# A helical minibinder for Thermus thermophilus RecX

A lone tyrosine sits in a loop beside an otherwise helical site on the regulatory protein RecX of Thermus thermophilus. Leucines, alanines and a methionine form a nonpolar patch next to it, flanked by arginines. All structures and binding effects described here are computed with a model, not measured.

Target sequence: MGSEALAYALRLLARKGYSRAVLRAKLAARFGEAEAEAALGRLEAMGYLDDRAYARAFVETRARRYGPRKLRALLLARGVPEEVVEEVLPEARVEEALAVLRRYRHREDKARAVRFLEGRGFPLGVALEAWRLAQEEGEGYK

Starting binder: MDEIVREVRRELRRAARELGGESPRRVSEALDELADRFQDEVLARYLGAGSDRSIAEAWRLLQQISAIQQRLYERHLARWRRRARRR

Predicted structure:
Amino acid sequence: MGSEALAYALRLLARKGYSRAVLRAKLAARFGEAEAEAALGRLEAMGYLDDRAYARAFVETRARRYGPRKLRALLLARGVPEEVVEEVLPEARVEEALAVLRRYRHREDKARAVRFLEGRGFPLGVALEAWRLAQEEGEGYK
Amino acid sequence: MDEIVREVRRELRRAARELGGESPRRVSEALDELADRFQDEVLARYLGAGSDRSIAEAWRLLQQISAIQQRLYERHLARWRRRARRR
């Protein structure tokens, strides 16, 4: 009785992860809200749809490129509830900011480097420390 | 073990081989189309009335199809990148 919505959802989930909100929108557009909610409820009950698991995987694959502020924005845009986002966000780490900075072409220019890291979602304090460490390492690694 | 998974593996390997000279995007599209047909067959055959047991069986098979597809695509992409370095 809602097996078309369920089949469609299973096919989508087998290809990649989705937040509940995004999957709901896709199902509702094709099958209506009642059939969408029934399918989502079954999938949640069986553990095949889980916003926390989705958000954790999202962070794990992107934490090397983005700081917490950017990760927060990206997860919210993908329909992850704010409560879940807050649970999965990493602390900003200077080592990750430093790794991102090493590949930036204007990394020698402090103002550009710091703005770049802030745009990637790293807090100002972390960005400044990463820039400072990059300058010290530059003297010892070439 | 599962006859449909063996058939999927065979047919997806065949398609990837026949498209060995094609771009990764073209291979991805072709593998998507073929995998979609097999996934539809799995859902038609195994989902039934939508019991938890039938959902779990369908899910297991769908994940196996996707895994085969992903491995073949990654293999093609690696070969493509190697050939592209010669150009």

The binder meets this site with helices 2 and 3 and the loop between them. Each variant is made from the working design, the best so far, and compared with it.

Variant 1. Changing binder Leu43 to Trp, Ala56 to Leu and Trp59 to Phe is predicted to be strongly deleterious. In the working design, Leu43 on helix 2 rests against target Ala7 and Leu10. On helix 3, Ala56 grazes target Met46 and Tyr48, while Trp59 covers Leu10, Leu13, Ala14 and Tyr48. The variant cannot be placed reliably. Crowding at 43 or 56 is plausible, but no change is isolated.

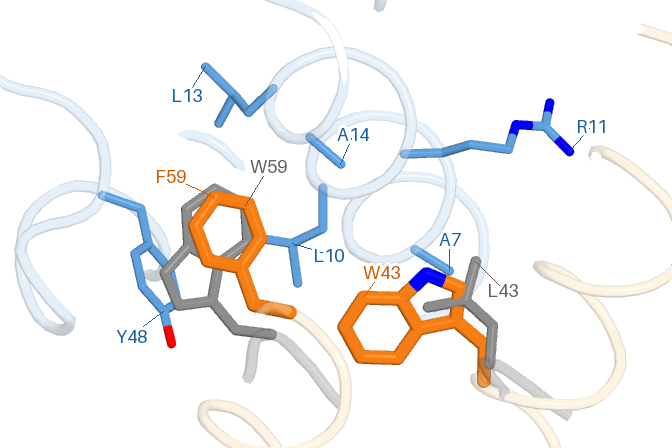
Binder Trp59 to Phe and Leu43 to Trp near target Ala7, Leu10 and Tyr48, with old side chains gray, new ones orange and target residues blue. The close-ups each come from a single predicted structure, whose polar contacts are dashed; only those that persist from model to model count as bonds in the text.

Variant 2. Binder Asp52 to Tyr, Trp59 to Met and Leu62 to Trp are together predicted to be neutral, and are not kept. On helix 3, Asp52 originally forms a salt bridge with target Arg42, and Leu62 lies against target Leu10 and Ala14. The binder now sits differently: Tyr52 has no steady partner, Met59 brushes target Ala77, and Trp62 meets target Val22 and hydrogen-bonds to the Ala77 backbone. The tie therefore says little about the original site.

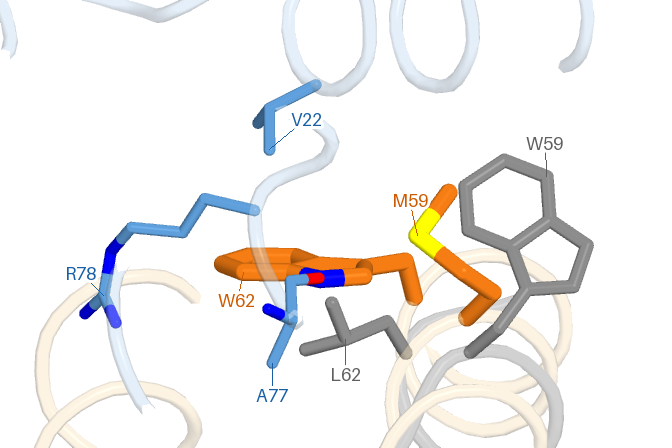
Binder Leu62 to Trp and Trp59 to Met near target Val22, Ala77 and Arg78, with the old binder laid onto the new pose.

Variant 3. With binder Asp32 changed to Tyr, Ser51 to Gln and Ile55 to Trp, the variant scores below the working design. Tyrosine removes the helix 2 charge that pairs with target Arg15, whereas Ser51, in the loop, only skims target Arg42. Ile55 on helix 3 nestles among target Leu6, Leu10, Met46 and Tyr48, where an indole may be too large. No dependable pose is available to confirm this.

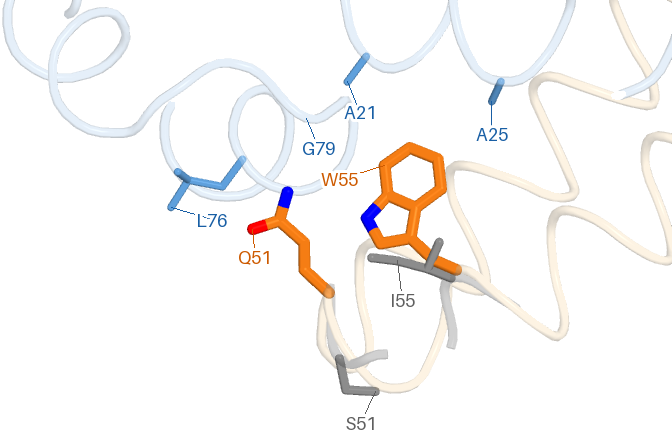
Binder Ile55 to Trp and Ser51 to Gln near target Ala21, Ala25 and Leu76, with the old binder laid onto the new pose.

Variant 4. Binder Asp36 to Glu with Asp52 to Phe is expected to hurt greatly. Asp36 on helix 2 pairs with target Arg15, and Asp52 pairs with target Arg42 while touching Met46. Glutamate preserves a charge and phenylalanine does not, which makes 52 the likelier cause, although the variant's placement is too uncertain to tell.

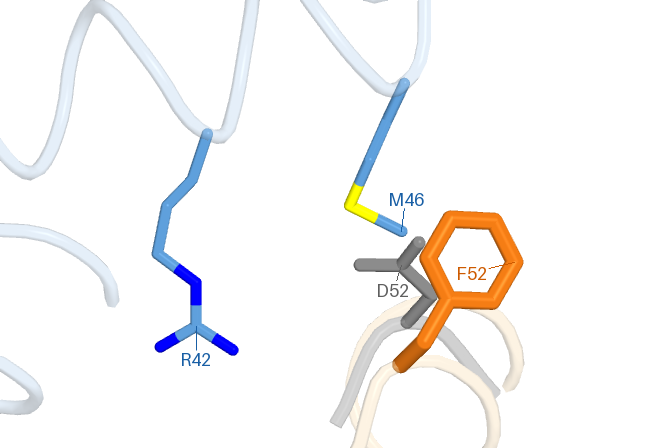
Binder Asp52 to Phe beside target Arg42 and Met46.

Variant 5. Changing binder Leu43 to Phe and Ser66 to Met makes little predicted difference. Phe43 keeps target Ala7 and Leu10 and also reaches Arg11. On helix 3, Met66 trades serine's hydrogen bond to the target Ala14 backbone for packing against Ala14 and Arg15, while binder Gln39 shifts its hydrogen bond from Arg15 to Arg11. The extra contact brings no net advantage, and neither change is kept.

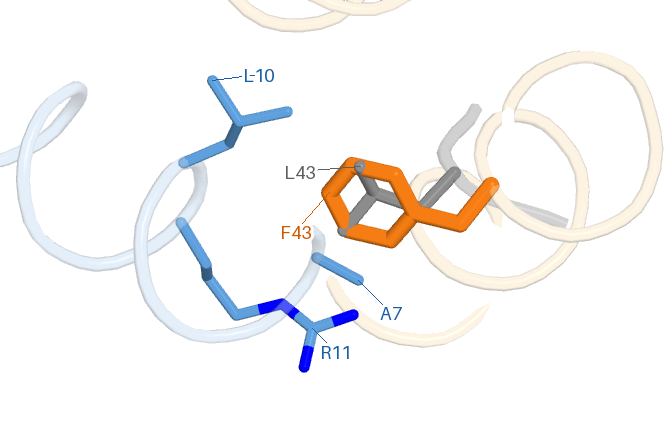
Binder Leu43 to Phe beside target Ala7, Leu10 and Arg11.

Variant 6. Binder Ala35 to Ser with Ile55 to Val is predicted to be beneficial, and both enter the working design. Position 35 on helix 2 only grazes target Arg15, before and after. Valine, one carbon smaller than isoleucine, holds target Leu10 and Met46 but no longer reaches Leu6 or Tyr48. These contacts do not explain the gain.

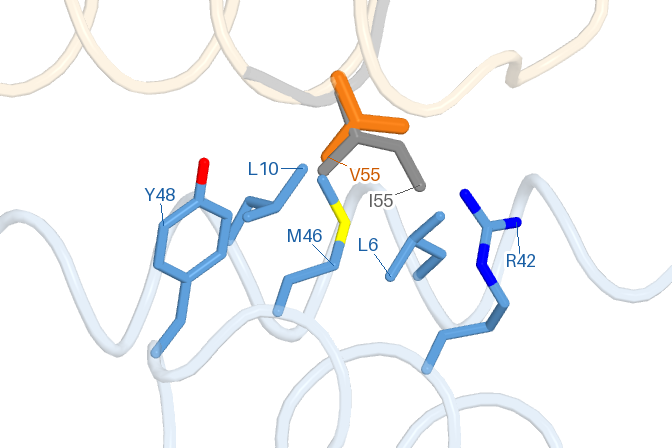
Binder Ile55 to Val among target Leu6, Leu10, Met46 and Tyr48.

Variant 7. The variant carrying binder Ser35 to Asp and Asp40 to Glu scores far below the working design. Ser35 lies at the fringe of target Arg15, and Asp40 on helix 2 forms a salt bridge with target Arg11. Acids seem natural partners for both, yet no reliable complex emerges. Their position and reach may matter more than total charge.

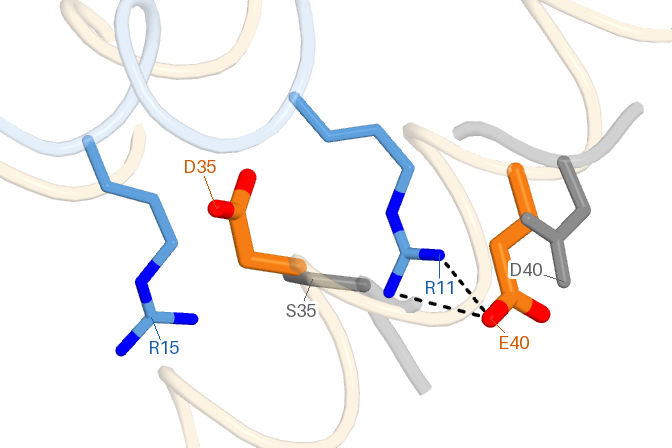
Binder Asp40 to Glu and Ser35 to Asp near target Arg11 and Arg15.

Variant 8. Changing binder Trp59 to Ile and Leu62 to Phe is predicted to be highly deleterious. These neighbours on helix 3 share target Leu10 and Ala14, with the tryptophan extending to Leu13 and Tyr48. The new arrangement is uncertain, but a short, branched side chain at 59 probably cannot replace a flat ring, and a ring at 62 may fit poorly.

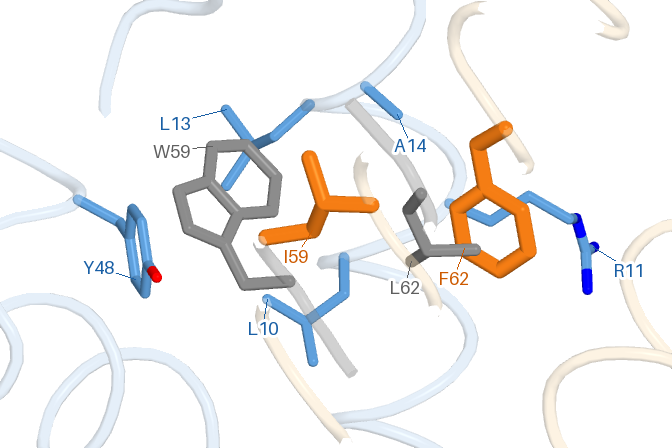
Binder Trp59 to Ile and Leu62 to Phe near target Leu10, Leu13, Ala14 and Tyr48.

Variant 9. Binder Asp32 to Glu with Val55 to Ile scores about level with the working design, which stays as it is. Glu32 retains the salt bridge to target Arg15 and also lays its longer chain against it. Ile55 keeps target Met46 and gains Leu6, Arg42 and Tyr48, but loses Leu10. Both positions appear to tolerate an extra carbon.

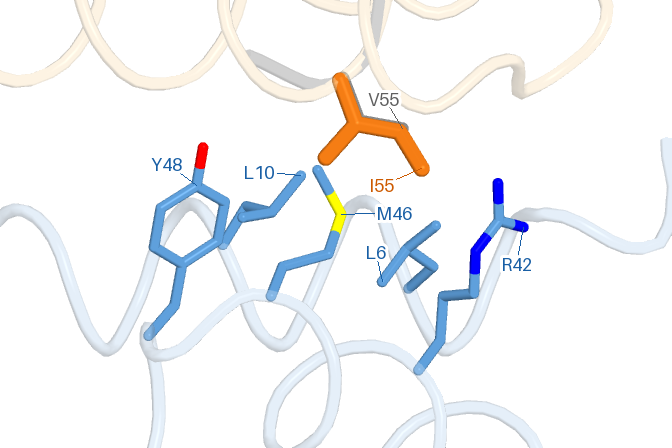
Binder Val55 to Ile among target Leu6, Leu10, Arg42, Met46 and Tyr48.

Variant 10. Changing binder Leu47 to Met and Asp52 to Gln is expected to hurt. Near the end of helix 2, Met47 spreads from target Ala7 onto Leu6 and Leu10, while binder Val55 loses its hold on Leu10. Gln52 still touches target Met46 but cannot form the salt bridge with Arg42. Either the missing charge or the disturbed packing could be responsible.

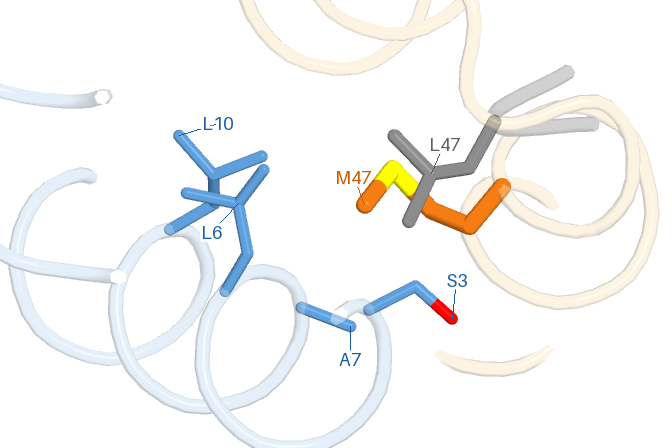
Binder Leu47 to Met beside target Ser3, Leu6, Ala7 and Leu10.

Variant 11. With binder Val55 changed to Ile, Trp59 to Phe and Ser66 to Ala, the variant scores far above the working design and replaces it. Ile55 adds target Leu6 to Leu10 and Met46, and Phe59 covers the same residues as tryptophan with a smaller ring. Ala66 gives up the hydrogen bond to target Ala14 and rests against Arg15. Elsewhere, binder Leu43 reaches target Arg11 and binder Gln63 reaches Ala14, while binder Asp36 loses its salt bridge to Arg15. Helix 3 may sit more snugly, though no single change can take the credit. The result also suggests that Phe59 alone does not account for the loss in variant 1.

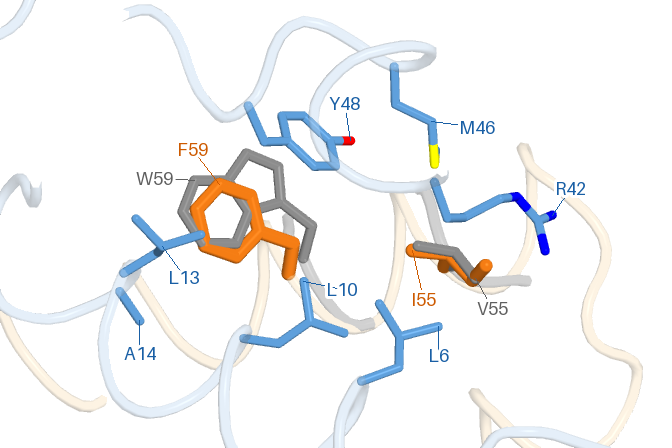
Binder Trp59 to Phe and Val55 to Ile near target Leu6, Leu10, Leu13, Met46 and Tyr48.

Variant 12. Binder Ala66 to Trp with Gln69 to Asp is predicted to be neutral and is set aside. Trp66 touches target Ala14 as well as Arg15. Further along helix 3, Asp69 loses glutamine's hydrogen bond to Arg15, while binder Asp36 and Gln39 gain contacts with target Arg11. Position 66 seems to have room for bulk without needing it.

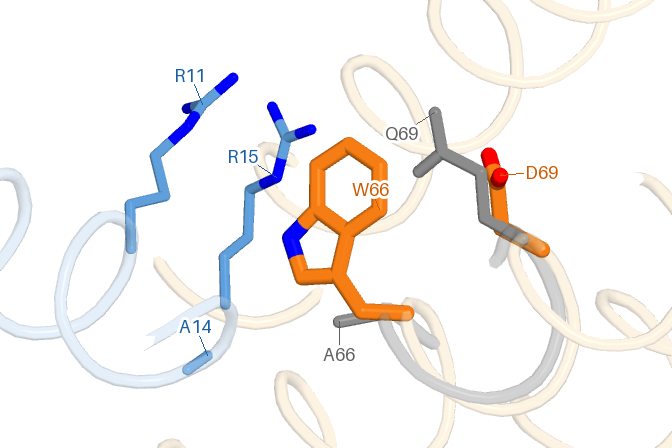
Binder Ala66 to Trp and Gln69 to Asp near target Arg11, Ala14 and Arg15.

Variant 13. Changing binder Ala56 to Ile and Phe59 to His is expected to hurt severely. Ile56 presses on target Met46, which alanine only brushes. His59 keeps target Leu10, Leu13 and Tyr48 but loses Ala14, and binder Ala66 parts from target Arg15. Burying a polar imidazole among leucines is probably costly. However, this variant and variant 1 both enlarge position 56, so crowding there may contribute.

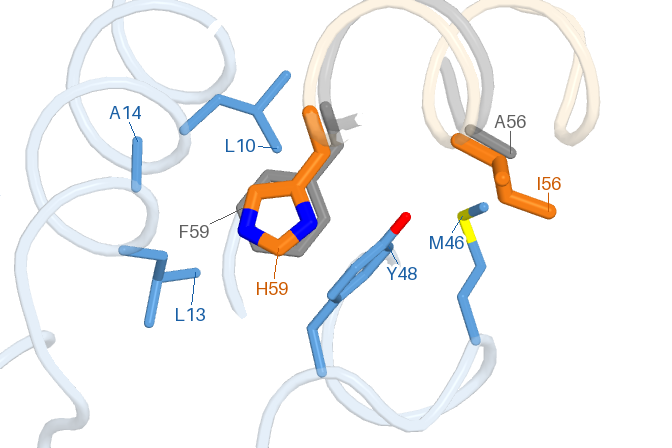
Binder Phe59 to His and Ala56 to Ile near target Leu10, Leu13, Ala14, Met46 and Tyr48.

Variant 14. Binder Asp40 to Tyr and Asp52 to Glu are together expected neither to help nor to hurt, and are not kept. Their salt bridges to target Arg11 and Arg42 both disappear, although Glu52 stays against Met46. Binder Asp36 takes over the pairing with Arg11, which may compensate. Neither original bridge appears indispensable, and Glu52, unlike the earlier glutamine, preserves a negative charge in the vicinity of Arg42.

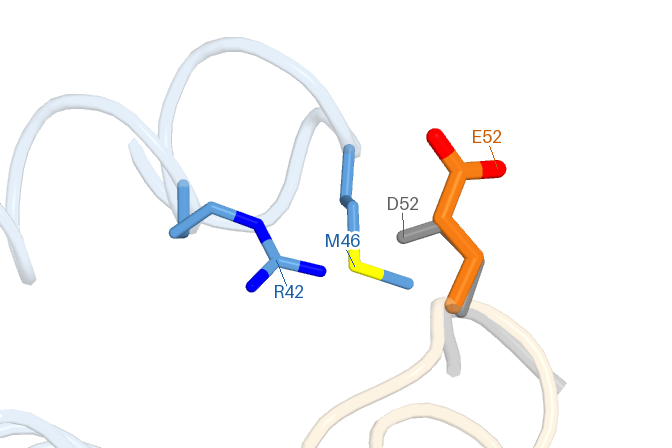
Binder Asp52 to Glu beside target Arg42 and Met46.

Variant 15. Changing binder Gln39 to Met, Leu62 to Ala and Gln69 to Glu has a neutral predicted effect, so the working design stands. On helix 2, Met39 replaces a hydrogen bond to target Arg11 with packing along Arg11, Ala14 and Arg15. Ala62 falls short of target Leu10, which binder Ile55 also loses, and Glu69 turns a hydrogen bond with Arg15 into a salt bridge. Gains around the arginines may offset the thinner nonpolar packing.

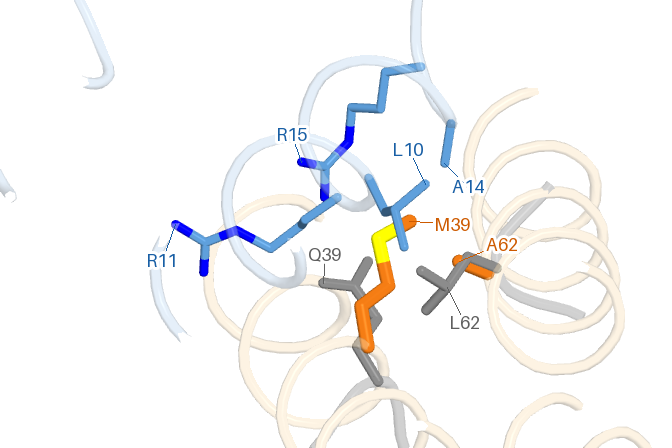
Binder Gln39 to Met and Leu62 to Ala near target Leu10, Arg11, Ala14 and Arg15.

Variant 16. Binder Asp32 to Glu with Asp40 to Asn scores slightly above the working design, and both are carried forward. Asp32 has no steady partner in this background, whereas the longer Glu32 forms a salt bridge with target Arg15. Asn40 holds target Arg11 by a hydrogen bond instead of a salt bridge, and binder Asp36 supplies the charge pairing. Giving each of these arginines an acid may account for the small gain.

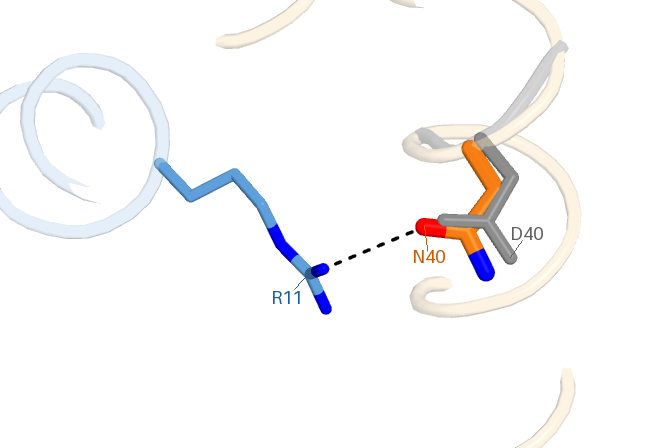
Binder Asp40 to Asn beside target Arg11.

Variant 17. Binder Leu43 to Ile with Gln69 to Asp scores much like the working design and is not adopted. Ile43 meets target Ala7 and Arg11 just as leucine does. Asp69 turns a glancing contact with target Arg15 into a salt bridge, but binder Glu32 loses its own, suggesting an exchange of partners. Binder Ala49 gains a backbone hydrogen bond with target Gly2, while binder Gln39 loses its bond to Arg11.

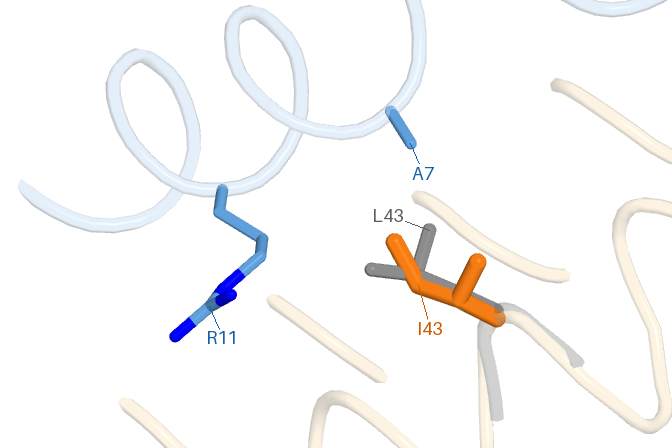
Binder Leu43 to Ile beside target Ala7 and Arg11.

The best design overall is variant 16, which scores far above the start and has a confidently predicted interface. It carries Asp32 to Glu, Ala35 to Ser, Asp40 to Asn, Trp59 to Phe and Ser66 to Ala, with isoleucine back at 55.

Final binder: MDEIVREVRRELRRAARELGGESPRRVSEALEELSDRFQNEVLARYLGAGSDRSIAEAFRLLQQIAAIQQRLYERHLARWRRRARRR

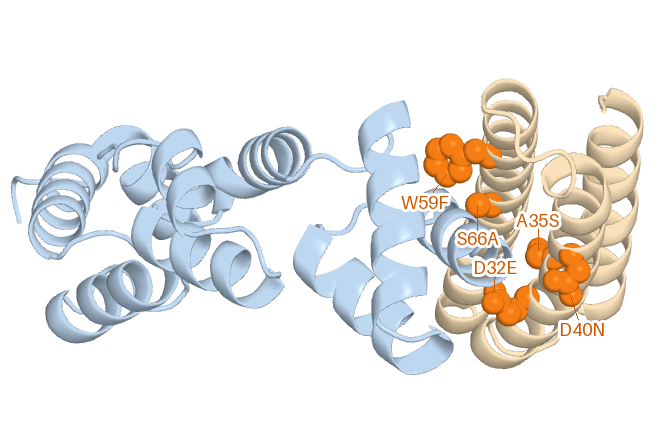
The final complex, with the target pale blue, the binder pale orange and side chains that differ from the start as orange spheres.

The predictions favor a binder that covers the nonpolar patch of RecX with moderately sized hydrophobic side chains. Binder Phe59 supplies a nonpolar ring for target Leu10, Leu13, Ala14 and Tyr48, and binder Ile55 a branched aliphatic chain for Leu6, Leu10 and Met46. Binder Leu43 and Leu47 cover target Ala7, while binder Leu62 and Gln63 complete the packing at Leu10 and Ala14. Alanine suffices at 66.

Around the patch, they favor polar partners for the target's arginines: binder Glu32 for Arg15, binder Asp36 with Gln39 and Asn40 for Arg11, and an acid at 52 with the binder's Gly50 backbone for Arg42. They disfavor variants carrying histidine or isoleucine at 59, tryptophan at 43 or 55, larger residues at 56, Asp35 together with Glu40 and, at this site, an uncharged residue at 52. Each of these cautions rests on changes made in combination.